Interviewer: The target is a transposase from Bacillota, possibly just one domain of it, and the binder is a nanobody.

Target sequence: MAKYSPEFKLHVVNEYLQGTLGYRLLAKKYQMSSPSPIKDWVRQYDQNGKSGLEPKENQGYTGEFKLNVLNSMKAPGASYSQTAIHFGISETGTIANWNAILLKEGGRGII

Starting nanobody: QVQLQESGGGLVQAGGSLTLSCAVSGLTFSNSIIGWFRQAPGKEREFVAAINGDIDTTYYTDSVKGRFTISRDNAKNTVFLQMNSLKPEDTAVYYCAAIGRGRYLRVRDEGSYGYWGQGTQVTVSS

A model of the two together, with the target as the first chain:
């Protein structure tokens, strides 16, 4: 489970956009031990808008990357956990979701 | 080629109303932050209002809160600034602007805005 909800991240980013508080003071206001997450959220928002603050499994991996990951699952002994570690994917549920989409909709659904 | 074109400026008596429009093209309008700035003669350009369509949030400078309302029409790619209870101090050239990517995301800071219109004159007579 993500430490911060997308809704909380967006709230903090919107307050940053207001321009009244910097990263350090925002972290202090919300009792965070570091401003680094807020800096990341602002960067992610700048790049992808609101969707950039959602869990990684909902963010844009390329269709080619997703297919490469799923192809590696065809190997004997493959698991979602080992595959996630190999490809640097933080959550195994991401791969399981891609596989479910592939089975229902084919490659068009995961591109 | 982002383009912003203001309209709706003019002469109005104190206490009156005007609506400014900003037609936006060349951007993904639905997730853009669009703002209004104004510059009175001999003064620096200042923030007036902005709208973030991505999160449906509006921002105002203190001197216009309660009098000005910013809104948007996604079907027309247009942002509106409704100005009520106008005062002589509101006399200025009003500029529409859009935030540019890779800049500081400070809605009130003109340095965050990468695209600007030509401006429309608003004159409020006493």
């Amino acid at each position: 489970m993500a430490k911060y909800s997308p809704e909380f991240k967006l709230h903090v980013v919107n307050e940053y956009l207001q321009g009244t508080l910097g990263y350090r003071l925002l972290a202090k206001k919300y009792q965070m031990s570091s401003p680094s997450p807020i800096k990341d959220w602002v960067r992610q928002y700048d790049q992808n808008g609101k969707s950039g603050l959602e869990p990684k499994e909902n963010q844009g991996y390329t269709g080619e990357f997703k297919l490469n990951v799923l192809n590696s699952m065809k190997a004997p002994g493959a698991s979602y956990s080992q595959t996630a570690i190999h490809f640097g994917i933080s959550e195994t549920g991401t791969i399981a979701n891609w596989n479910a989409i592939l089975l229902k909709e084919g490659g068009r659904g995961i591109i | 080629q982002v383009q912003l074109q203001e309209s709706g400026g003019g002469l109005v008596q104190a206490g009156g109303s005007l609506t400014l429009s900003c037609a936006v093209s060349g951007l993904t309008f639905s997730n853009s932050i669009i703002g209004w700035f104004r510059q009175a003669p001999g003064k620096e350009r200042e923030f007036v209002a902005a709208i973030n369509g991505d999160i449906d949030t509006t921002y105002y400078t203190d001197s216009v809160k309660g009098r000005f309302t910013i809104s948007r029409d996604n079907a027309k790619n247009t942002v509106f600034l409704q100005m009520n209870s106008l005062k002589p101090e509101d006399t200025a050239v009003y500029y529409c602007a859009a935030i540019g990517r890779g800049r500081y995301l400070r809605v009130r800071d003109e340095g965050s805005y990468g695209y600007w219109g030509q401006g429309t004159q608003v004159t409020v007579s006493s």

Where is the site?

Designer: It spans the target's helical residues L10, N14, Y16, L17, Q18, V42, Y45, D46, Q47 and K50, with G19, L21, G22 and G49 in loops. Numbering is sequential along each chain, not by an antibody scheme. Every structure and outcome here is a prediction, with no binding measurements behind it.

Interviewer: The starting design is the incumbent, the best so far. What does D54S do in its CDR2?

Designer: The start has no reliable pose, so D54 has no known partners. The edit ranks worse. The pose remains uncertain, leaving no contacts to explain why.

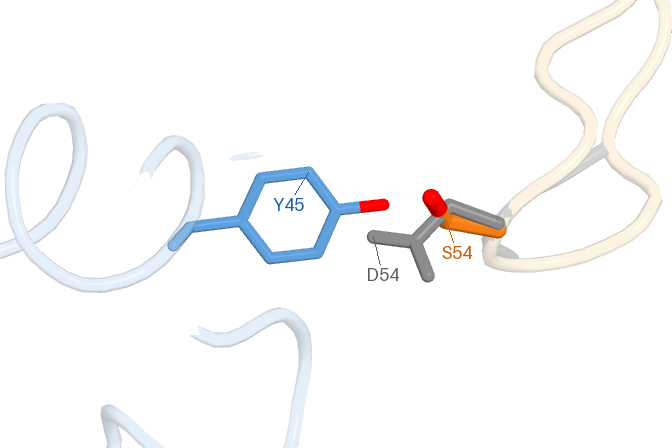
D54S near target Y45, with the old binder laid onto the new pose, the old side chain gray, the new one orange and target residues blue. Dashes in these pictures mark polar contacts in a single prediction; the description keeps to bonds found in a majority of the models.

Interviewer: What about V107Y in CDR3, where the valine's contacts are also unknown?

Designer: Predicted affinity rises, and this becomes the incumbent. A credible pose appears, with Y107 hydrogen-bonding to target N14, lying against N14, L17 and Q18, and forming a backbone-to-backbone hydrogen bond with L17. A broad ring with a polar tip probably suits this partly greasy, partly polar helix surface.

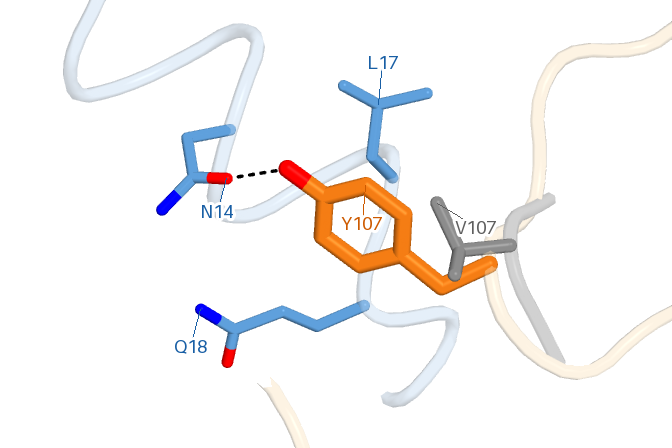
V107Y with target N14, L17 and Q18.

Interviewer: And Y107S, changing the tyrosine that sits on N14, L17 and Q18?

Designer: It ranks worse, and the pose becomes unreliable. Serine keeps a hydroxyl but presumably lacks the reach and surface of the ring.

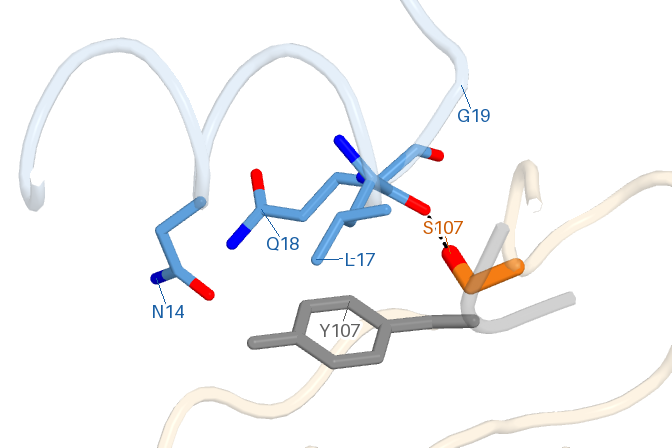
Y107S with target N14, L17, Q18 and G19.

Interviewer: Next is D54L. What does the aspartate touch in the incumbent?

Designer: It rests against target Y45 and K50, hydrogen-bonding to Y45 and the K50 backbone. With leucine, predicted affinity falls sharply and no dependable pose remains. Leucine is similar in size, but its side chain cannot hydrogen-bond, a likely liability here.

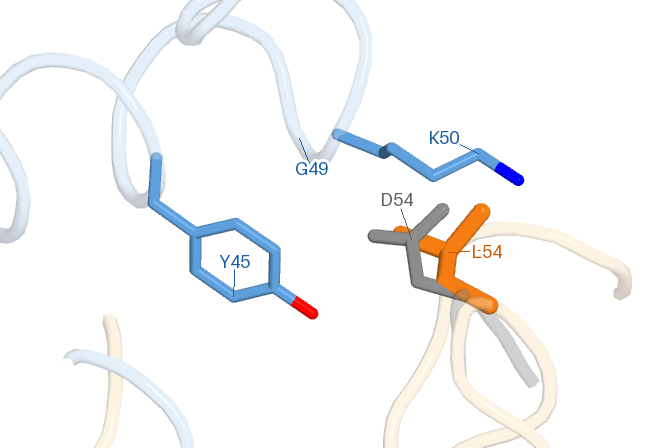
D54L laid onto the earlier pose, with target Y45, G49 and K50.

Interviewer: How does R106I fare in CDR3?

Designer: R106 hydrogen-bonds to the backbone of target Y16 and leans on Y16 and G19. The edit is predicted to destabilize the complex. Isoleucine touches Y16, G19 and also L17, but the hydrogen bond is gone, and the extra packing apparently cannot replace it.

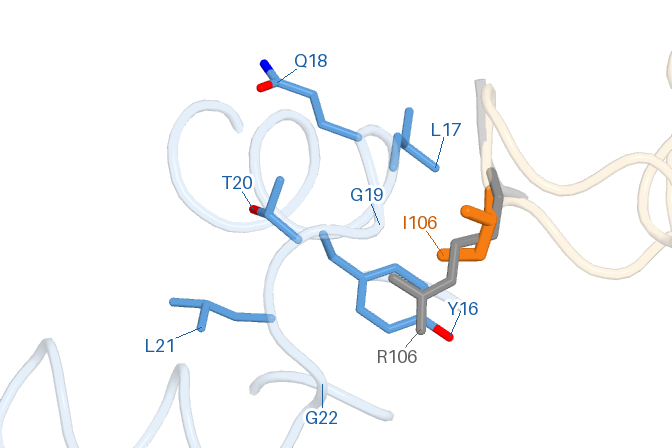
R106I with target Y16, L17, G19 and their neighbors.

Interviewer: And R101L, in the same loop?

Designer: R101 only grazes target D46 and Q47. The design ranks worse and has no trustworthy pose. Such light contact explains little, though a positive charge may help near acidic D46.

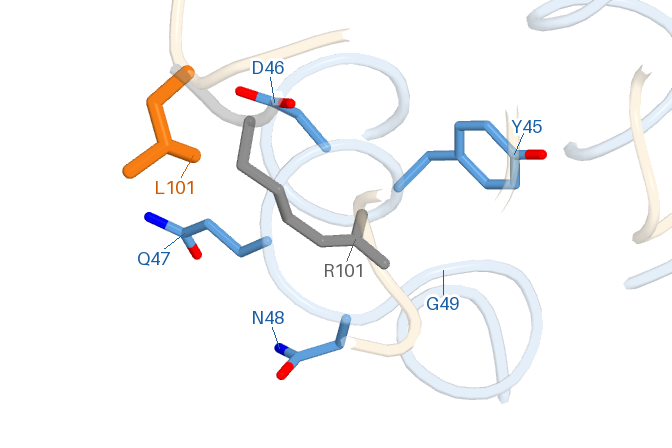
R101L with the target stretch from Y45 to G49.

Interviewer: What if R106F puts a ring where arginine meets Y16 and G19?

Designer: Predicted affinity falls steeply, and the binder can no longer be placed with confidence. Like isoleucine, phenylalanine has no side-chain donor for the Y16 backbone, and its rigid bulk may fit poorly too.

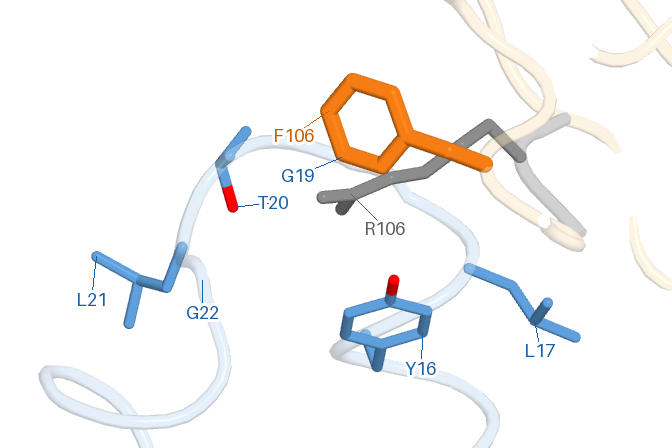
R106F with target Y16, L17, G19 and their neighbors.

Interviewer: Then I99R, also in CDR3?

Designer: I99 has no lasting contact with the target. Arginine is predicted to stabilize the complex and joins Y107 in the incumbent. It forms a salt bridge with target D46 and a hydrogen bond to its backbone, while binder R101 settles against Q47 and bonds to that backbone. The long, positive side chain seems to reach a charge that isoleucine cannot use.

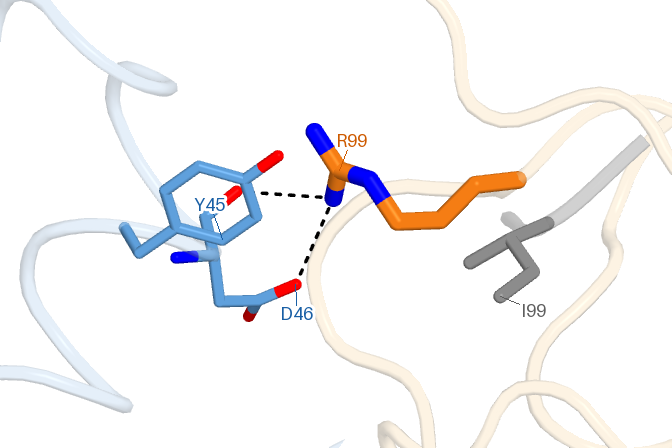
I99R with target Y45 and D46.

Interviewer: How does R106I do on this background, where R106 still meets Y16 and G19?

Designer: It ranks far worse, and this time the pose is uncertain. The salt bridge at 99 apparently cannot make up for losing the bond to Y16.

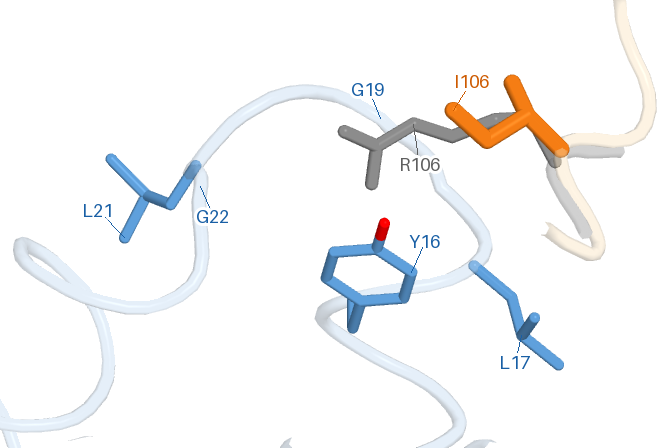
R106I with target Y16, L17, G19, L21 and G22.

Interviewer: In CDR1, I33 sits against target Y45. What does I33A do?

Designer: It is predicted to destabilize the complex greatly, with no convincing pose left. Alanine probably leaves a gap where the larger hydrophobic side chain meets the ring.

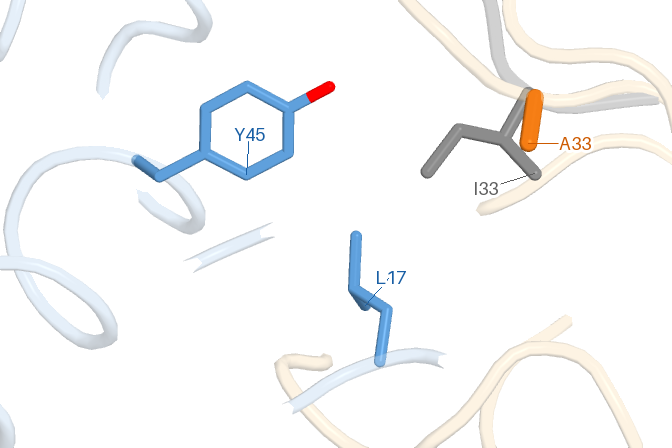
I33A laid onto the earlier pose, with target L17 and Y45.

Interviewer: And Y59L in CDR2?

Designer: Y59 touches target Q18 and hydrogen-bonds to its backbone. The design ranks better and takes over as incumbent. Leucine keeps the packing without that bond, while binder T57 gains a hydrogen bond to target N14. The smaller side chain may let CDR2 sit more comfortably against the helix.

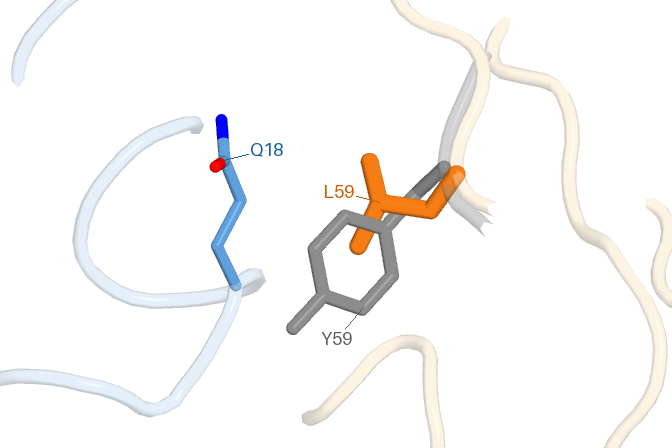
Y59L with target Q18.

Interviewer: What about R108K, where the CDR3 arginine just brushes target Q18?

Designer: Predicted affinity is essentially unchanged, so the incumbent stays. Lysine makes no persistent contact, suggesting that either basic residue serves at this edge.

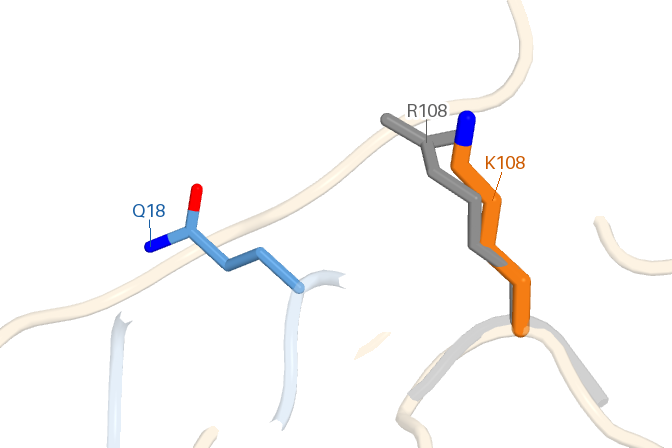
R108K with target Q18.

Interviewer: And Y104T, at a CDR3 position with no regular target contact?

Designer: Predicted affinity rises, and the edit is carried forward. Threonine doesn't engage the target either, but binder I33 now meets target L17, and D54 regains a bond to the K50 backbone that had lapsed. The effect looks indirect, perhaps through the loop's shape.

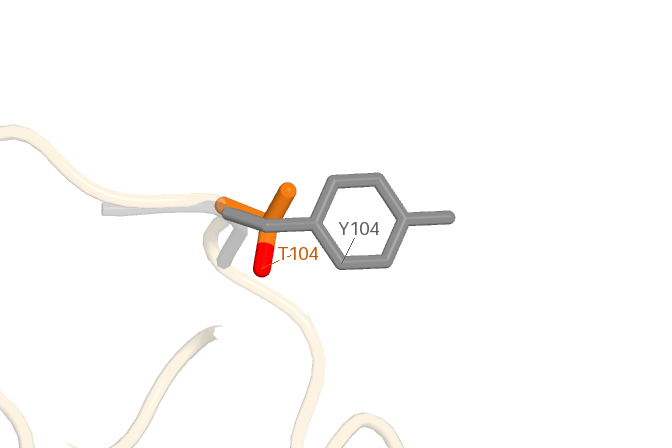
Y104T, with no target residue close enough to draw.

Interviewer: What happens with Y107F? The tyrosine bonds to N14 and the L17 backbone, and covers L17 and Q18.

Designer: That design ranks far worse. Phenylalanine keeps the packing and backbone bond but cannot bond to N14. Binder N52 picks up N14 instead, and D54 loses the K50 backbone. Since only the hydroxyl is removed, its hydrogen bond probably matters a great deal.

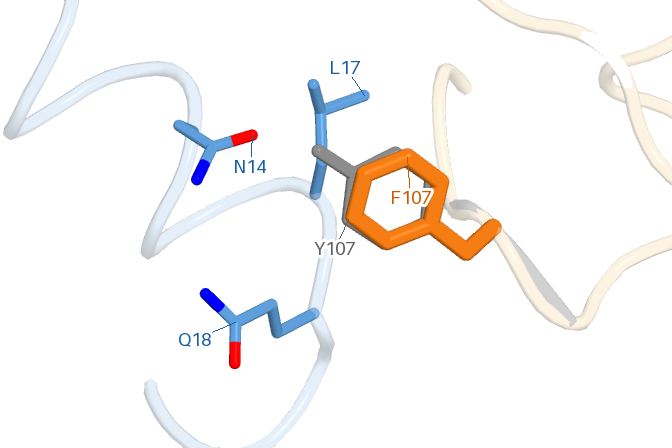
Y107F with target N14, L17 and Q18, the old binder laid onto the new pose.

Interviewer: And R101K, now that R101 lies on Q47 and bonds to its backbone?

Designer: It ranks about level, and the incumbent keeps arginine. Lysine makes the same contacts. Taken with the leucine result, this suggests a need for a long, positive hydrogen-bond donor.

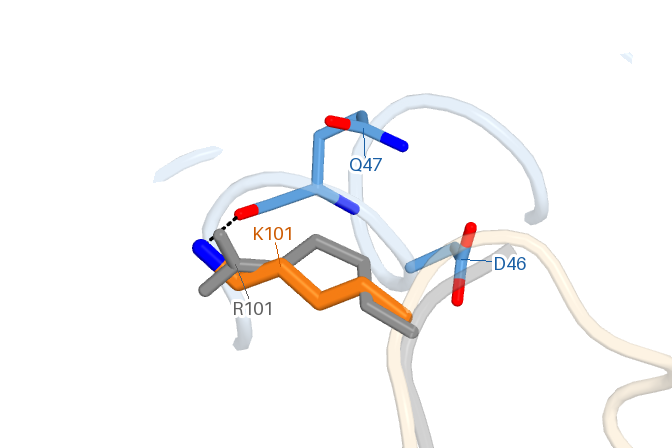
R101K with target D46 and Q47.

Interviewer: R99 forms the salt bridge with D46. How does R99T do?

Designer: Predicted affinity falls. Threonine has no sustained target contact, and the bonds from D54 and R101 to the target backbone disappear, although binder L105 gains contact with Y45. Like isoleucine, threonine is probably too short and lacks the charge.

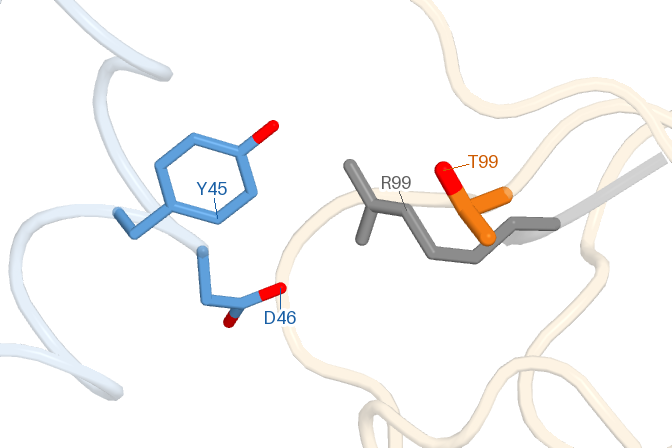
R99T with target Y45 and D46.

Interviewer: What does Y107V, restoring the starting residue, do in place of the tyrosine on N14, L17 and Q18?

Designer: The edit is predicted to destabilize the complex severely. Valine keeps the backbone bond and touches L17 and Q18, but loses N14, and the pose shifts. Binder I33 and L105 leave L17, and D54 loses the K50 backbone. New contacts from N52 to N14, D54 to L10 and T57 to Q18 don't compensate, so tyrosine seems to help position the whole binder.

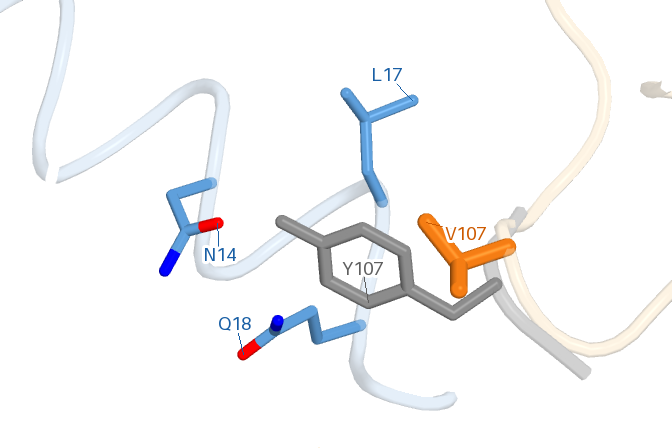
Y107V with target N14, L17 and Q18.

Interviewer: And D54E, lengthening the acid that meets Y45 and K50?

Designer: Predicted affinity holds roughly steady, and aspartate stays. Glutamate still hydrogen-bonds to Y45 and touches K50, though it loses the Y45 packing and the K50 backbone bond. Given the serine and leucine results, the carboxylate likely matters more than its exact reach.

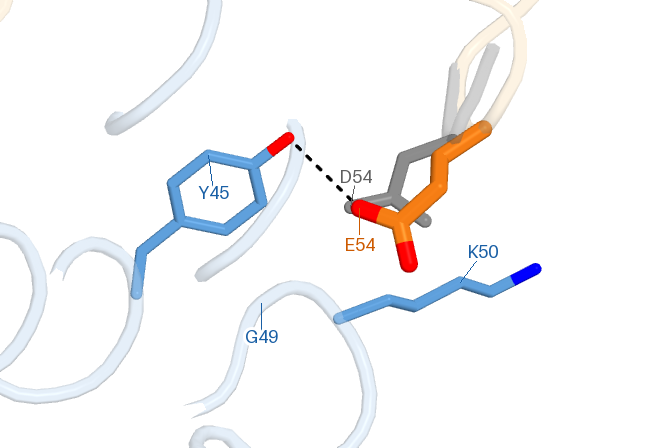
D54E with target Y45, G49 and K50.

Interviewer: What about Y107A, trimming the side chain that meets N14, L17 and Q18 to a methyl?

Designer: It ranks far worse. Alanine retains only its L17 contacts, including the backbone bond. Binder N52 takes N14, D54 touches L10 and L59 touches Q18, but D54 loses the K50 backbone and R106 leaves G19. The backbone bond alone seems insufficient without the ring and hydroxyl.

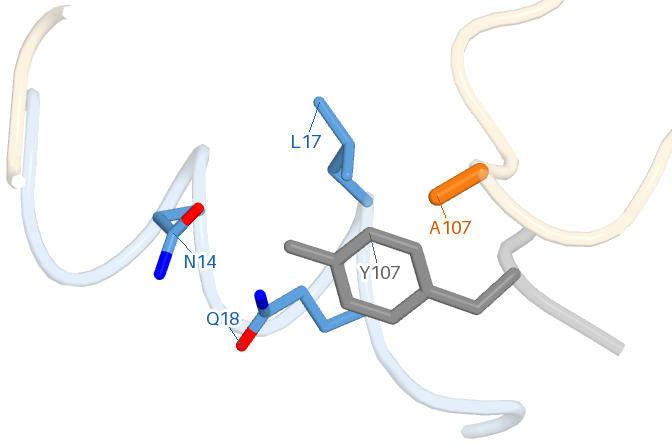
Y107A with target N14, L17 and Q18.

Interviewer: Which design is best overall?

Designer: The one carrying Y59L, I99R, Y104T and V107Y. It ranks far better than the start and has a confidently predicted interface.

Its sequence is QVQLQESGGGLVQAGGSLTLSCAVSGLTFSNSIIGWFRQAPGKEREFVAAINGDIDTTLYTDSVKGRFTISRDNAKNTVFLQMNSLKPEDTAVYYCAARGRGRTLRYRDEGSYGYWGQGTQVTVSS

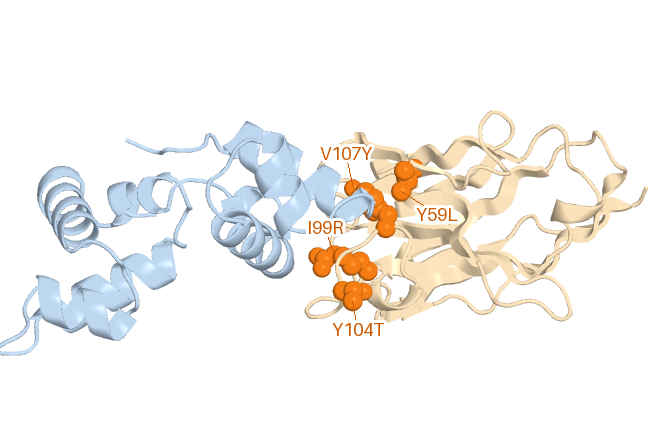
The final complex, with the target pale blue, the binder pale orange and side chains that differ from the start as orange spheres.

Interviewer: So what does this target want from a binder?

Designer: The predictions favor tyrosine at binder position 107, with its ring on target L17 and Q18 and its hydroxyl bonded to N14. They favor arginine at 106 for the Y16 backbone, arginine at 99 for D46, and arginine or lysine at 101 for the Q47 backbone. Position 54 prefers an acid beside Y45 and K50, and 33 a substantial hydrophobic residue, which ends up against L17. Leucine at 59 and threonine at 104 are preferred to tyrosine, probably for indirect reasons, and 108 accepts lysine as well as arginine.

Other modelled contacts, not probed by edits, link binder N52 to target Y45, I55 to L10 and N14, T57 to N14, the G102 backbone to D46, and L105 to L17 and V42.

The predictions argue against shrinking 33 or 107, removing the hydroxyl at 107, or putting uncharged side chains at 54, 99, 101 or 106. This site appears to want hydrophobic packing around L17, surrounded by well-placed hydrogen bonds and charges.